User: My target is the 2'-5' RNA ligase from Thermanaerothrix: MSFAVELYFGPPAEMLVLQVWGWLAEARVSSSMRESGYRPHLSLGISDRLHLGEVVAALEQFARQYAPFPLTFSSLGVFPTPEATVYLGVTVTHFLLNFHAQFQTVFEPCTEGLWEHYRVGAWVPHCTLAFGLPSNRVPEAIAIAQRVTLPIQTQGIALGITEVSPAHSKSLRLFPLGGGAVLNPAL

My starting nanobody is: QVQLVESGGGLVQAGGSLRLSCAASGSTSSINSMGWYRQAPGKQRDFLAVIRFRGSTDYADSVKGRFTISRDNAKNTAYLQMNSLKVEDTAVYYCAALKRHAYGADYWGQGTQVTVSS

A model of the two together, with the target as the first chain:
């Protein structure tokens, strides 16, 4: 069991990512994201354990401090891990790095076992298209993902807390940027 | 944090068999898959096999039919049964574990030497 805080982005880009997830699953290349229960997102931080009451209060306050802001998906990439991850790469701006760094100042104290690749200085912002890919399926996944025209311009619009297990994911809370009502997506 | 410890390496004659083990400890509840890789001197680390939490597997073409990966989820341990070993299978064998959402956040064992003599 692990806990992630995700950045969500606007519906046109969200719909394009959902379409790629669908193409990968229909081609039997990867169903990892379509079956995940995730919404298209960037992960800002992941931890083994989370002090939920503290993090909900902290993220509610944090989300009020920021308006929706520009994001651009500008590349297609691969993390060549033991099983590969294919992803949309995000244009890295000073604002995005500072946003993530400020996020970590409020998130890390609420966590135990923060995942190292999400620490400041190690974070590579991305939107996952497939994970757990066998190495021989990576070329097919790339070919399918290339059907989407880059760049994609969108906005970061909300944060969410997600509970993750090897089997599935569950959305716990949603925090609109600019201070909307805190939403429980399970309602 | 996850620690991985390989065992079962050694010297074996061509045509022989070995079974490698990889025991995971620490925060193992986040591990989705475990795999085996190898690296011969002067070469890049090559993928061999992977087994996922629900038991699905994939193999590199070079070892398919000769190597079998398995896991015991209760023990957080993965196994690589290597049969019909060839001299070209000589390498350091590494266990790896992947968390579900990790990119570049793989855990690696220290490796175990396998030497196949003719």

Where does it sit?

Advisor: The site includes target loop residues Pro82, Glu83, Trp115 and Pro166, strand residues Phe79 and Phe131, and helical His117. Numbering is sequential along each chain, without an antibody scheme. All structures and binding changes here are computed predictions, not observations.

User: Round one changes binder leucine 98 to phenylalanine in CDR3. The leucine rests against target Glu83. True or false: this would outperform the baseline, the best design so far.

Advisor: False, a tie is predicted, so the baseline stays. Phe98 meets target Thr81 and Pro82, and binder Asn32 hydrogen-bonds to target Glu83. Losses elsewhere, including binder Arg52's salt bridge, may offset those gains.

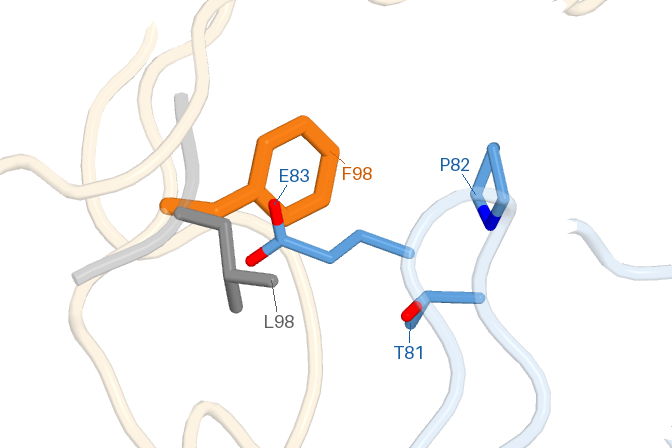
Leucine 98 to phenylalanine, old side chain gray and new orange, with target Thr81, Pro82 and Glu83 in blue. In every panel, a dashed line is a polar contact in that particular model; the text counts only contacts that most of the models share.

User: Would isoleucine 31 to tyrosine with asparagine 32 to arginine mature affinity? Both CDR1 residues graze target Pro166, and the asparagine also brushes target Glu83.

Advisor: No, predicted affinity erodes. No reliable pose emerges to show why these bulkier residues fare worse.

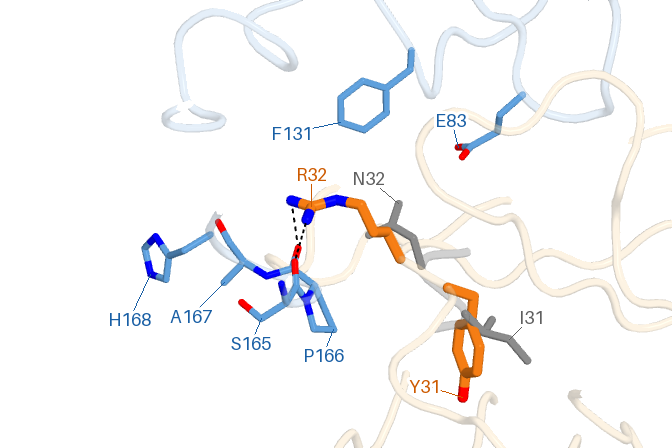
Isoleucine 31 to tyrosine and asparagine 32 to arginine, with target Glu83 and Pro166.

User: Evaluate arginine 52 to leucine in CDR2 with glycine 104 to asparagine in CDR3. The arginine forms a salt bridge with target Glu83; the glycine's backbone hydrogen-bonds to target His117.

Advisor: The pair probably underperforms the baseline. Its placement is uncertain, and neither replacement can be singled out.

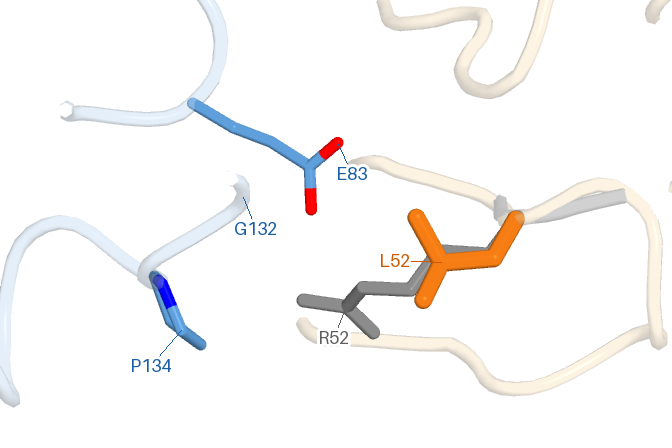
Arginine 52 to leucine, overlaid on the earlier pose, with target Glu83 and Pro134.

User: Is stronger binding predicted for arginine 52 to phenylalanine, histidine 101 to glycine and alanine 102 to leucine? In CDR3, the histidine hydrogen-bonds to target Tyr38 and Tyr118 and touches Ile46; the alanine skims target Thr85 and Trp115.

Advisor: No, predicted binding is weaker. Losing the histidine ring may matter, but there is no dependable structure to check.

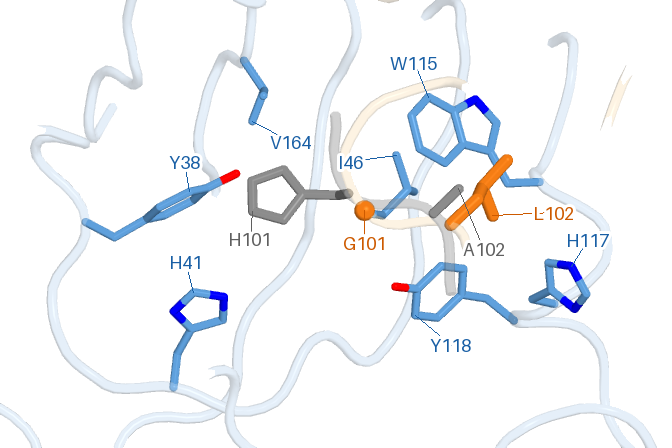
Histidine 101 to glycine and alanine 102 to leucine, with target Tyr38 and Trp115.

User: True or false: valine 50 to threonine, arginine 52 to histidine and histidine 101 to isoleucine would beat the baseline. The CDR2 valine leans on target Glu83.

Advisor: False, they are expected to underperform. Isoleucine cannot make histidine's side-chain hydrogen bond, a possible cost, though the new contacts are unresolved.

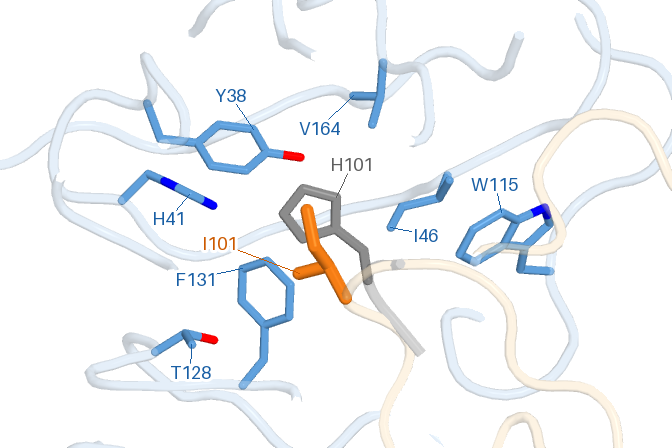
Histidine 101 to isoleucine, with target Tyr38, Ile46 and Phe131.

User: Would arginine 52 to tyrosine, leucine 98 to tryptophan and aspartate 106 to serine mature affinity? The first two contact target Glu83, and the CDR3 aspartate meets target Pro82.

Advisor: No, computed affinity falls. Two larger rings might crowd that target loop, but the pose is too uncertain to tell.

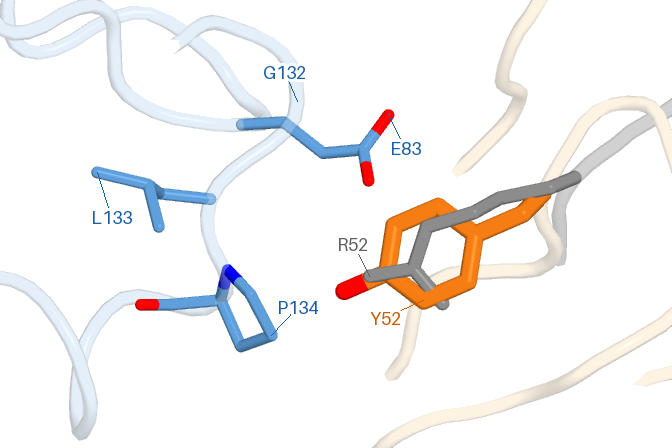
Arginine 52 to tyrosine, overlaid on the earlier pose, with target Glu83 and Pro134.

User: Evaluate serine 33 to glycine, valine 50 to glutamate and tyrosine 103 to lysine. The CDR1 serine hydrogen-bonds to target Glu83. The CDR3 tyrosine lies against target Phe79, His117, Val124 and His126, hydrogen-bonding to the backbone there.

Advisor: They probably underperform, and no trustworthy pose results. Removing a hydroxyl and adding negative charge beside target Glu83 could both be unfavorable.

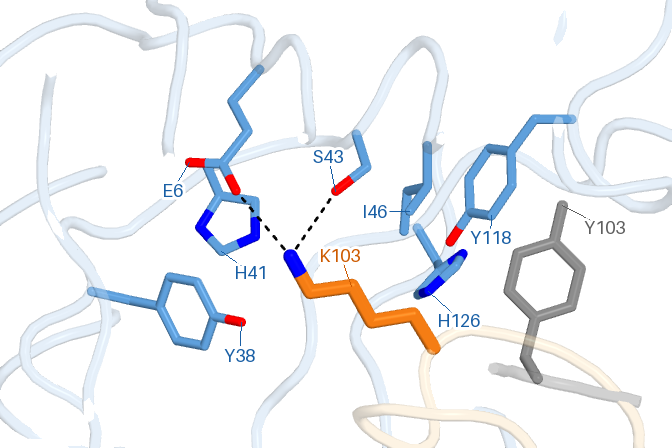
Tyrosine 103 to lysine, with target Glu6, Tyr38 and His126.

User: Is stronger binding predicted for arginine 52 to serine, tyrosine 103 to glutamine and alanine 105 to valine? The CDR3 alanine's backbone hydrogen-bonds to target His117.

Advisor: Yes, modelled binding strengthens, making this the baseline. Ser52 only grazes target Glu83, Gln103 keeps target Phe79 and His117, and Val105 has no stable partner. Binder Val50 gains target Pro82, and binder His101 gains target Phe131 while losing its hydrogen bond to Tyr38. Repacking may outweigh the lost polar contacts, and the salt bridge appears dispensable.

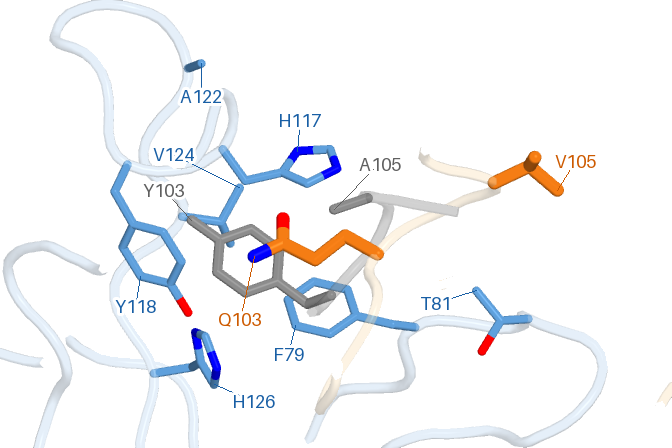
Tyrosine 103 to glutamine and alanine 105 to valine, with target Phe79 and His117.

User: True or false: phenylalanine 53 to tryptophan in CDR2, with arginine 100 to proline and glycine 104 to methionine in CDR3, would outperform that baseline. The old residues respectively touch target Pro166, Val164 and, faintly, Thr81 and His117.

Advisor: True, by prediction, and all three carry forward. Pro100 nestles against target Trp115 and Pro166, and Met104 against target His117, while Trp53 lacks a consistent contact. Nonpolar packing and a stiffer CDR3 may both contribute.

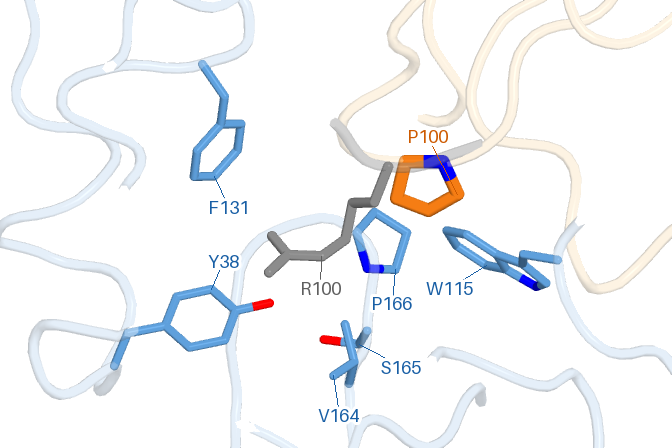
Arginine 100 to proline, with target Trp115, Val164 and Pro166.

User: Would proline 100 to tyrosine, histidine 101 to tryptophan and glutamine 103 to leucine mature affinity? Together, the current residues cover target Trp115, Pro166, Phe131, Phe79 and His117.

Advisor: No, predicted affinity declines. Trp101 spreads across more target residues, including Tyr38 and Ile46, and Leu103 adds target His126. Tyr100 loses target Trp115, however, and giving up proline's rigidity may hurt.

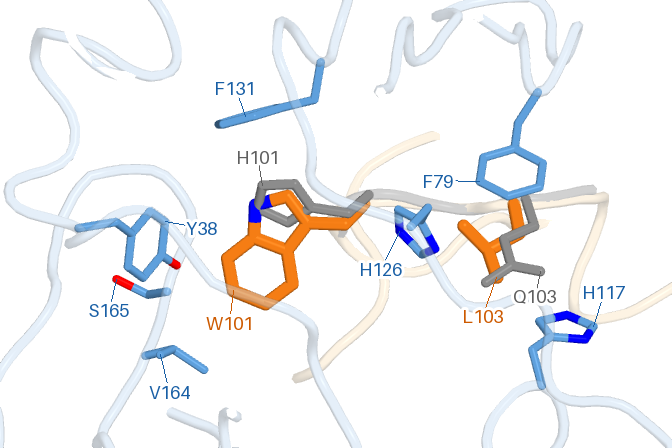
Histidine 101 to tryptophan and glutamine 103 to leucine, with target Tyr38, Phe79 and Phe131.

User: Evaluate tryptophan 53 to phenylalanine, proline 100 to phenylalanine and glutamine 103 to tyrosine. The tryptophan has no steady partner; the others sit as before.

Advisor: This probably trails the baseline. Phe53 regains target Pro166, Phe100 adds target Val164 and Ser165, and Tyr103 adds target Tyr118, Val124 and His126. These richer contacts don't explain the decline.

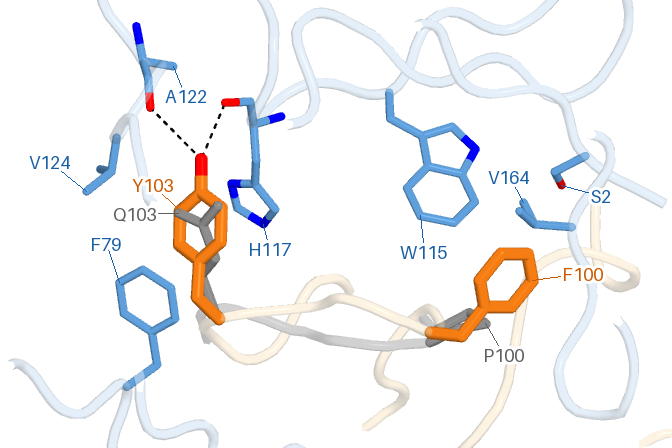
Glutamine 103 to tyrosine and proline 100 to phenylalanine, with target Phe79, Trp115 and His117.

User: Is stronger binding predicted for serine 27 to asparagine, serine 30 to isoleucine and glutamine 103 to asparagine? Both CDR1 serines brush target Asp48.

Advisor: No, predicted binding is far weaker, with no settled pose. The shorter Asn103 might struggle to reach target Phe79 and His117, but the CDR1 replacements could equally be responsible.

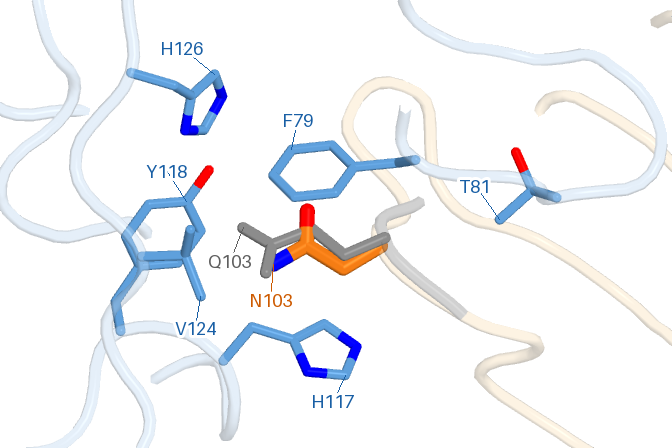
Glutamine 103 to asparagine, with target Phe79 and His117.

User: True or false: aspartate 58 to asparagine with leucine 98 to phenylalanine would beat the baseline. The CDR2 aspartate skims target Pro82, Pro134 and Ser135; the leucine now touches target Thr81.

Advisor: True, the pair is predicted to do better and is kept. Asn58 stays marginal, while Phe98 covers target Thr81 and Pro82. Aromatic rings often sit well on proline, but Phe98 alone tied earlier, so the gain may depend on Asn58 or the intervening replacements.

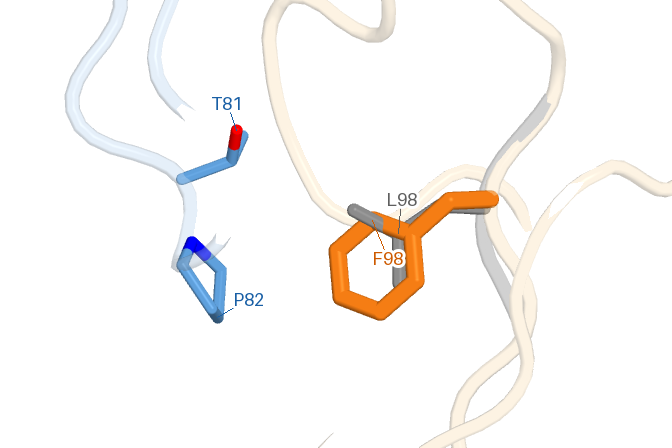
Leucine 98 to phenylalanine, with target Thr81 and Pro82.

User: Would asparagine 58 to phenylalanine, histidine 101 to lysine and glutamine 103 to phenylalanine mature affinity? On the target, the asparagine grazes Pro82, Glu83 and Pro134, the histidine meets Tyr38 and Phe131, and the glutamine meets Phe79 and His117.

Advisor: No, computed affinity drops sharply. Phe58 rests on target Pro134, and Phe103 keeps glutamine's partners. Lys101 gains a salt bridge to target Glu6 and hydrogen bonds to target His41 and Ser43, but loses Phe131. Burying its charge may cost more than those bonds repay.

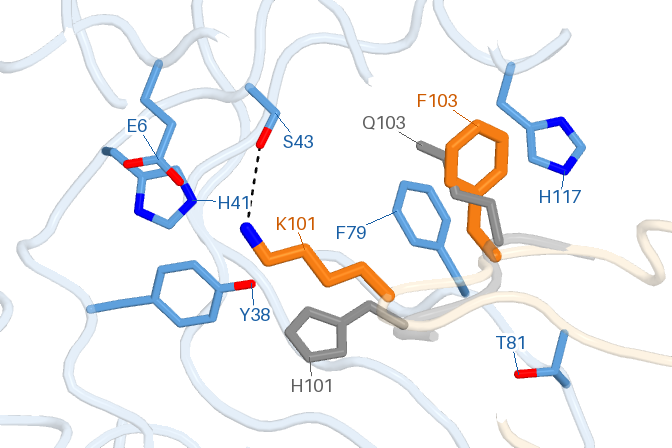
Glutamine 103 to phenylalanine and histidine 101 to lysine, with target Glu6, Tyr38 and Phe79.

User: Evaluate arginine 54 to aspartate in CDR2. The arginine currently has no lasting target contact.

Advisor: It probably outperforms the baseline, and replaces it. Asp54 has no lasting contact either, but binder Ser52 gains a hydrogen bond to target Glu83. The effect may be indirect, through loop shape or overall charge.

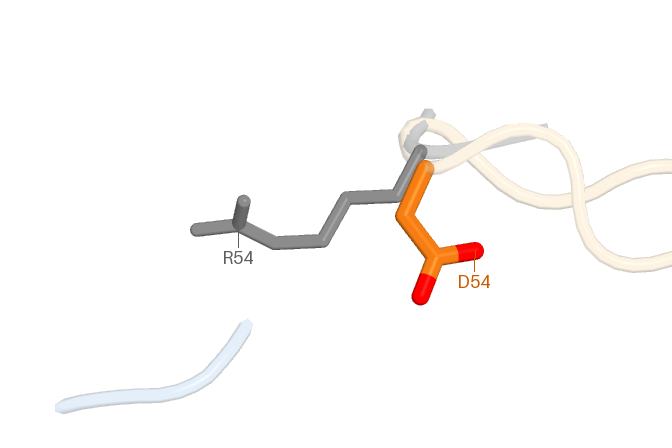
Arginine 54 to aspartate, with no target residue close enough to draw.

User: Is stronger binding predicted for valine 50 to asparagine with glutamine 103 to methionine? The valine touches target Pro82 and Glu83; the glutamine still meets target Phe79 and His117.

Advisor: No, weaker binding is expected. Met103 adds target Tyr118, but Asn50 keeps only target Pro82, and target Glu83 trades its hydrogen bond with binder Ser33 for one with binder Asn32. Disturbing that patch may be the cost.

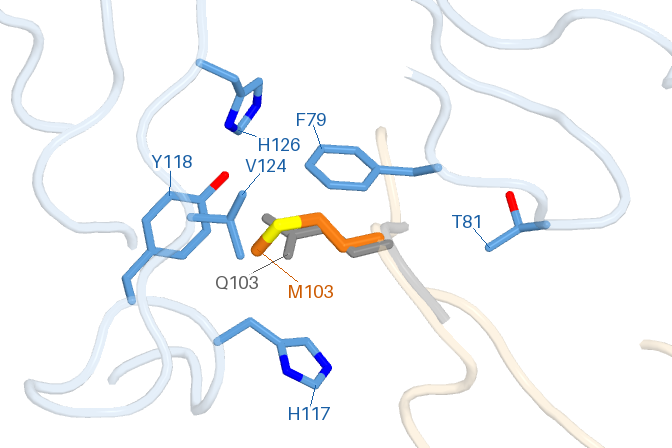
Glutamine 103 to methionine, with target Phe79, His117 and Tyr118.

User: Which design is best overall?

Advisor: The one carrying Ser52, Trp53, Asp54, Asn58, Phe98, Pro100, Gln103, Met104 and Val105. Its interface is confidently modelled, and it is predicted to bind far better than the start: QVQLVESGGGLVQAGGSLRLSCAASGSTSSINSMGWYRQAPGKQRDFLAVISWDGSTNYADSVKGRFTISRDNAKNTAYLQMNSLKVEDTAVYYCAAFKPHAQMVDYWGQGTQVTVSS

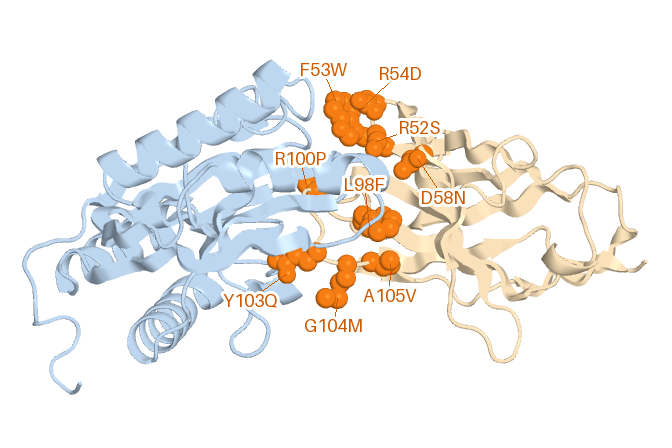
The final complex, target pale blue and binder pale orange, with replaced side chains as orange spheres.

User: What does this target want from a binder?

Advisor: The predictions favor nonpolar packing around target Pro82, from binder Phe47, Val50 and Phe98, and small hydrogen-bond donors for target Glu83, from binder Ser33 and Ser52. Target Trp115 takes binder Lys99 and compact Pro100, while target Pro166 takes that proline and, in the final model, binder Trp53. Just off the interface, aspartate is favored over arginine at binder position 54.

The predictions also favor medium-sized side chains against the other target rings: binder His101 on target Tyr38 and Phe131, binder Gln103 on target Phe79 and His117, and binder Met104 on that same histidine. They discourage replacing His101 or Gln103, putting aromatics at 100 or making 50 polar, though all that evidence comes from combined replacements. Extra contacts alone do not reliably improve predicted binding.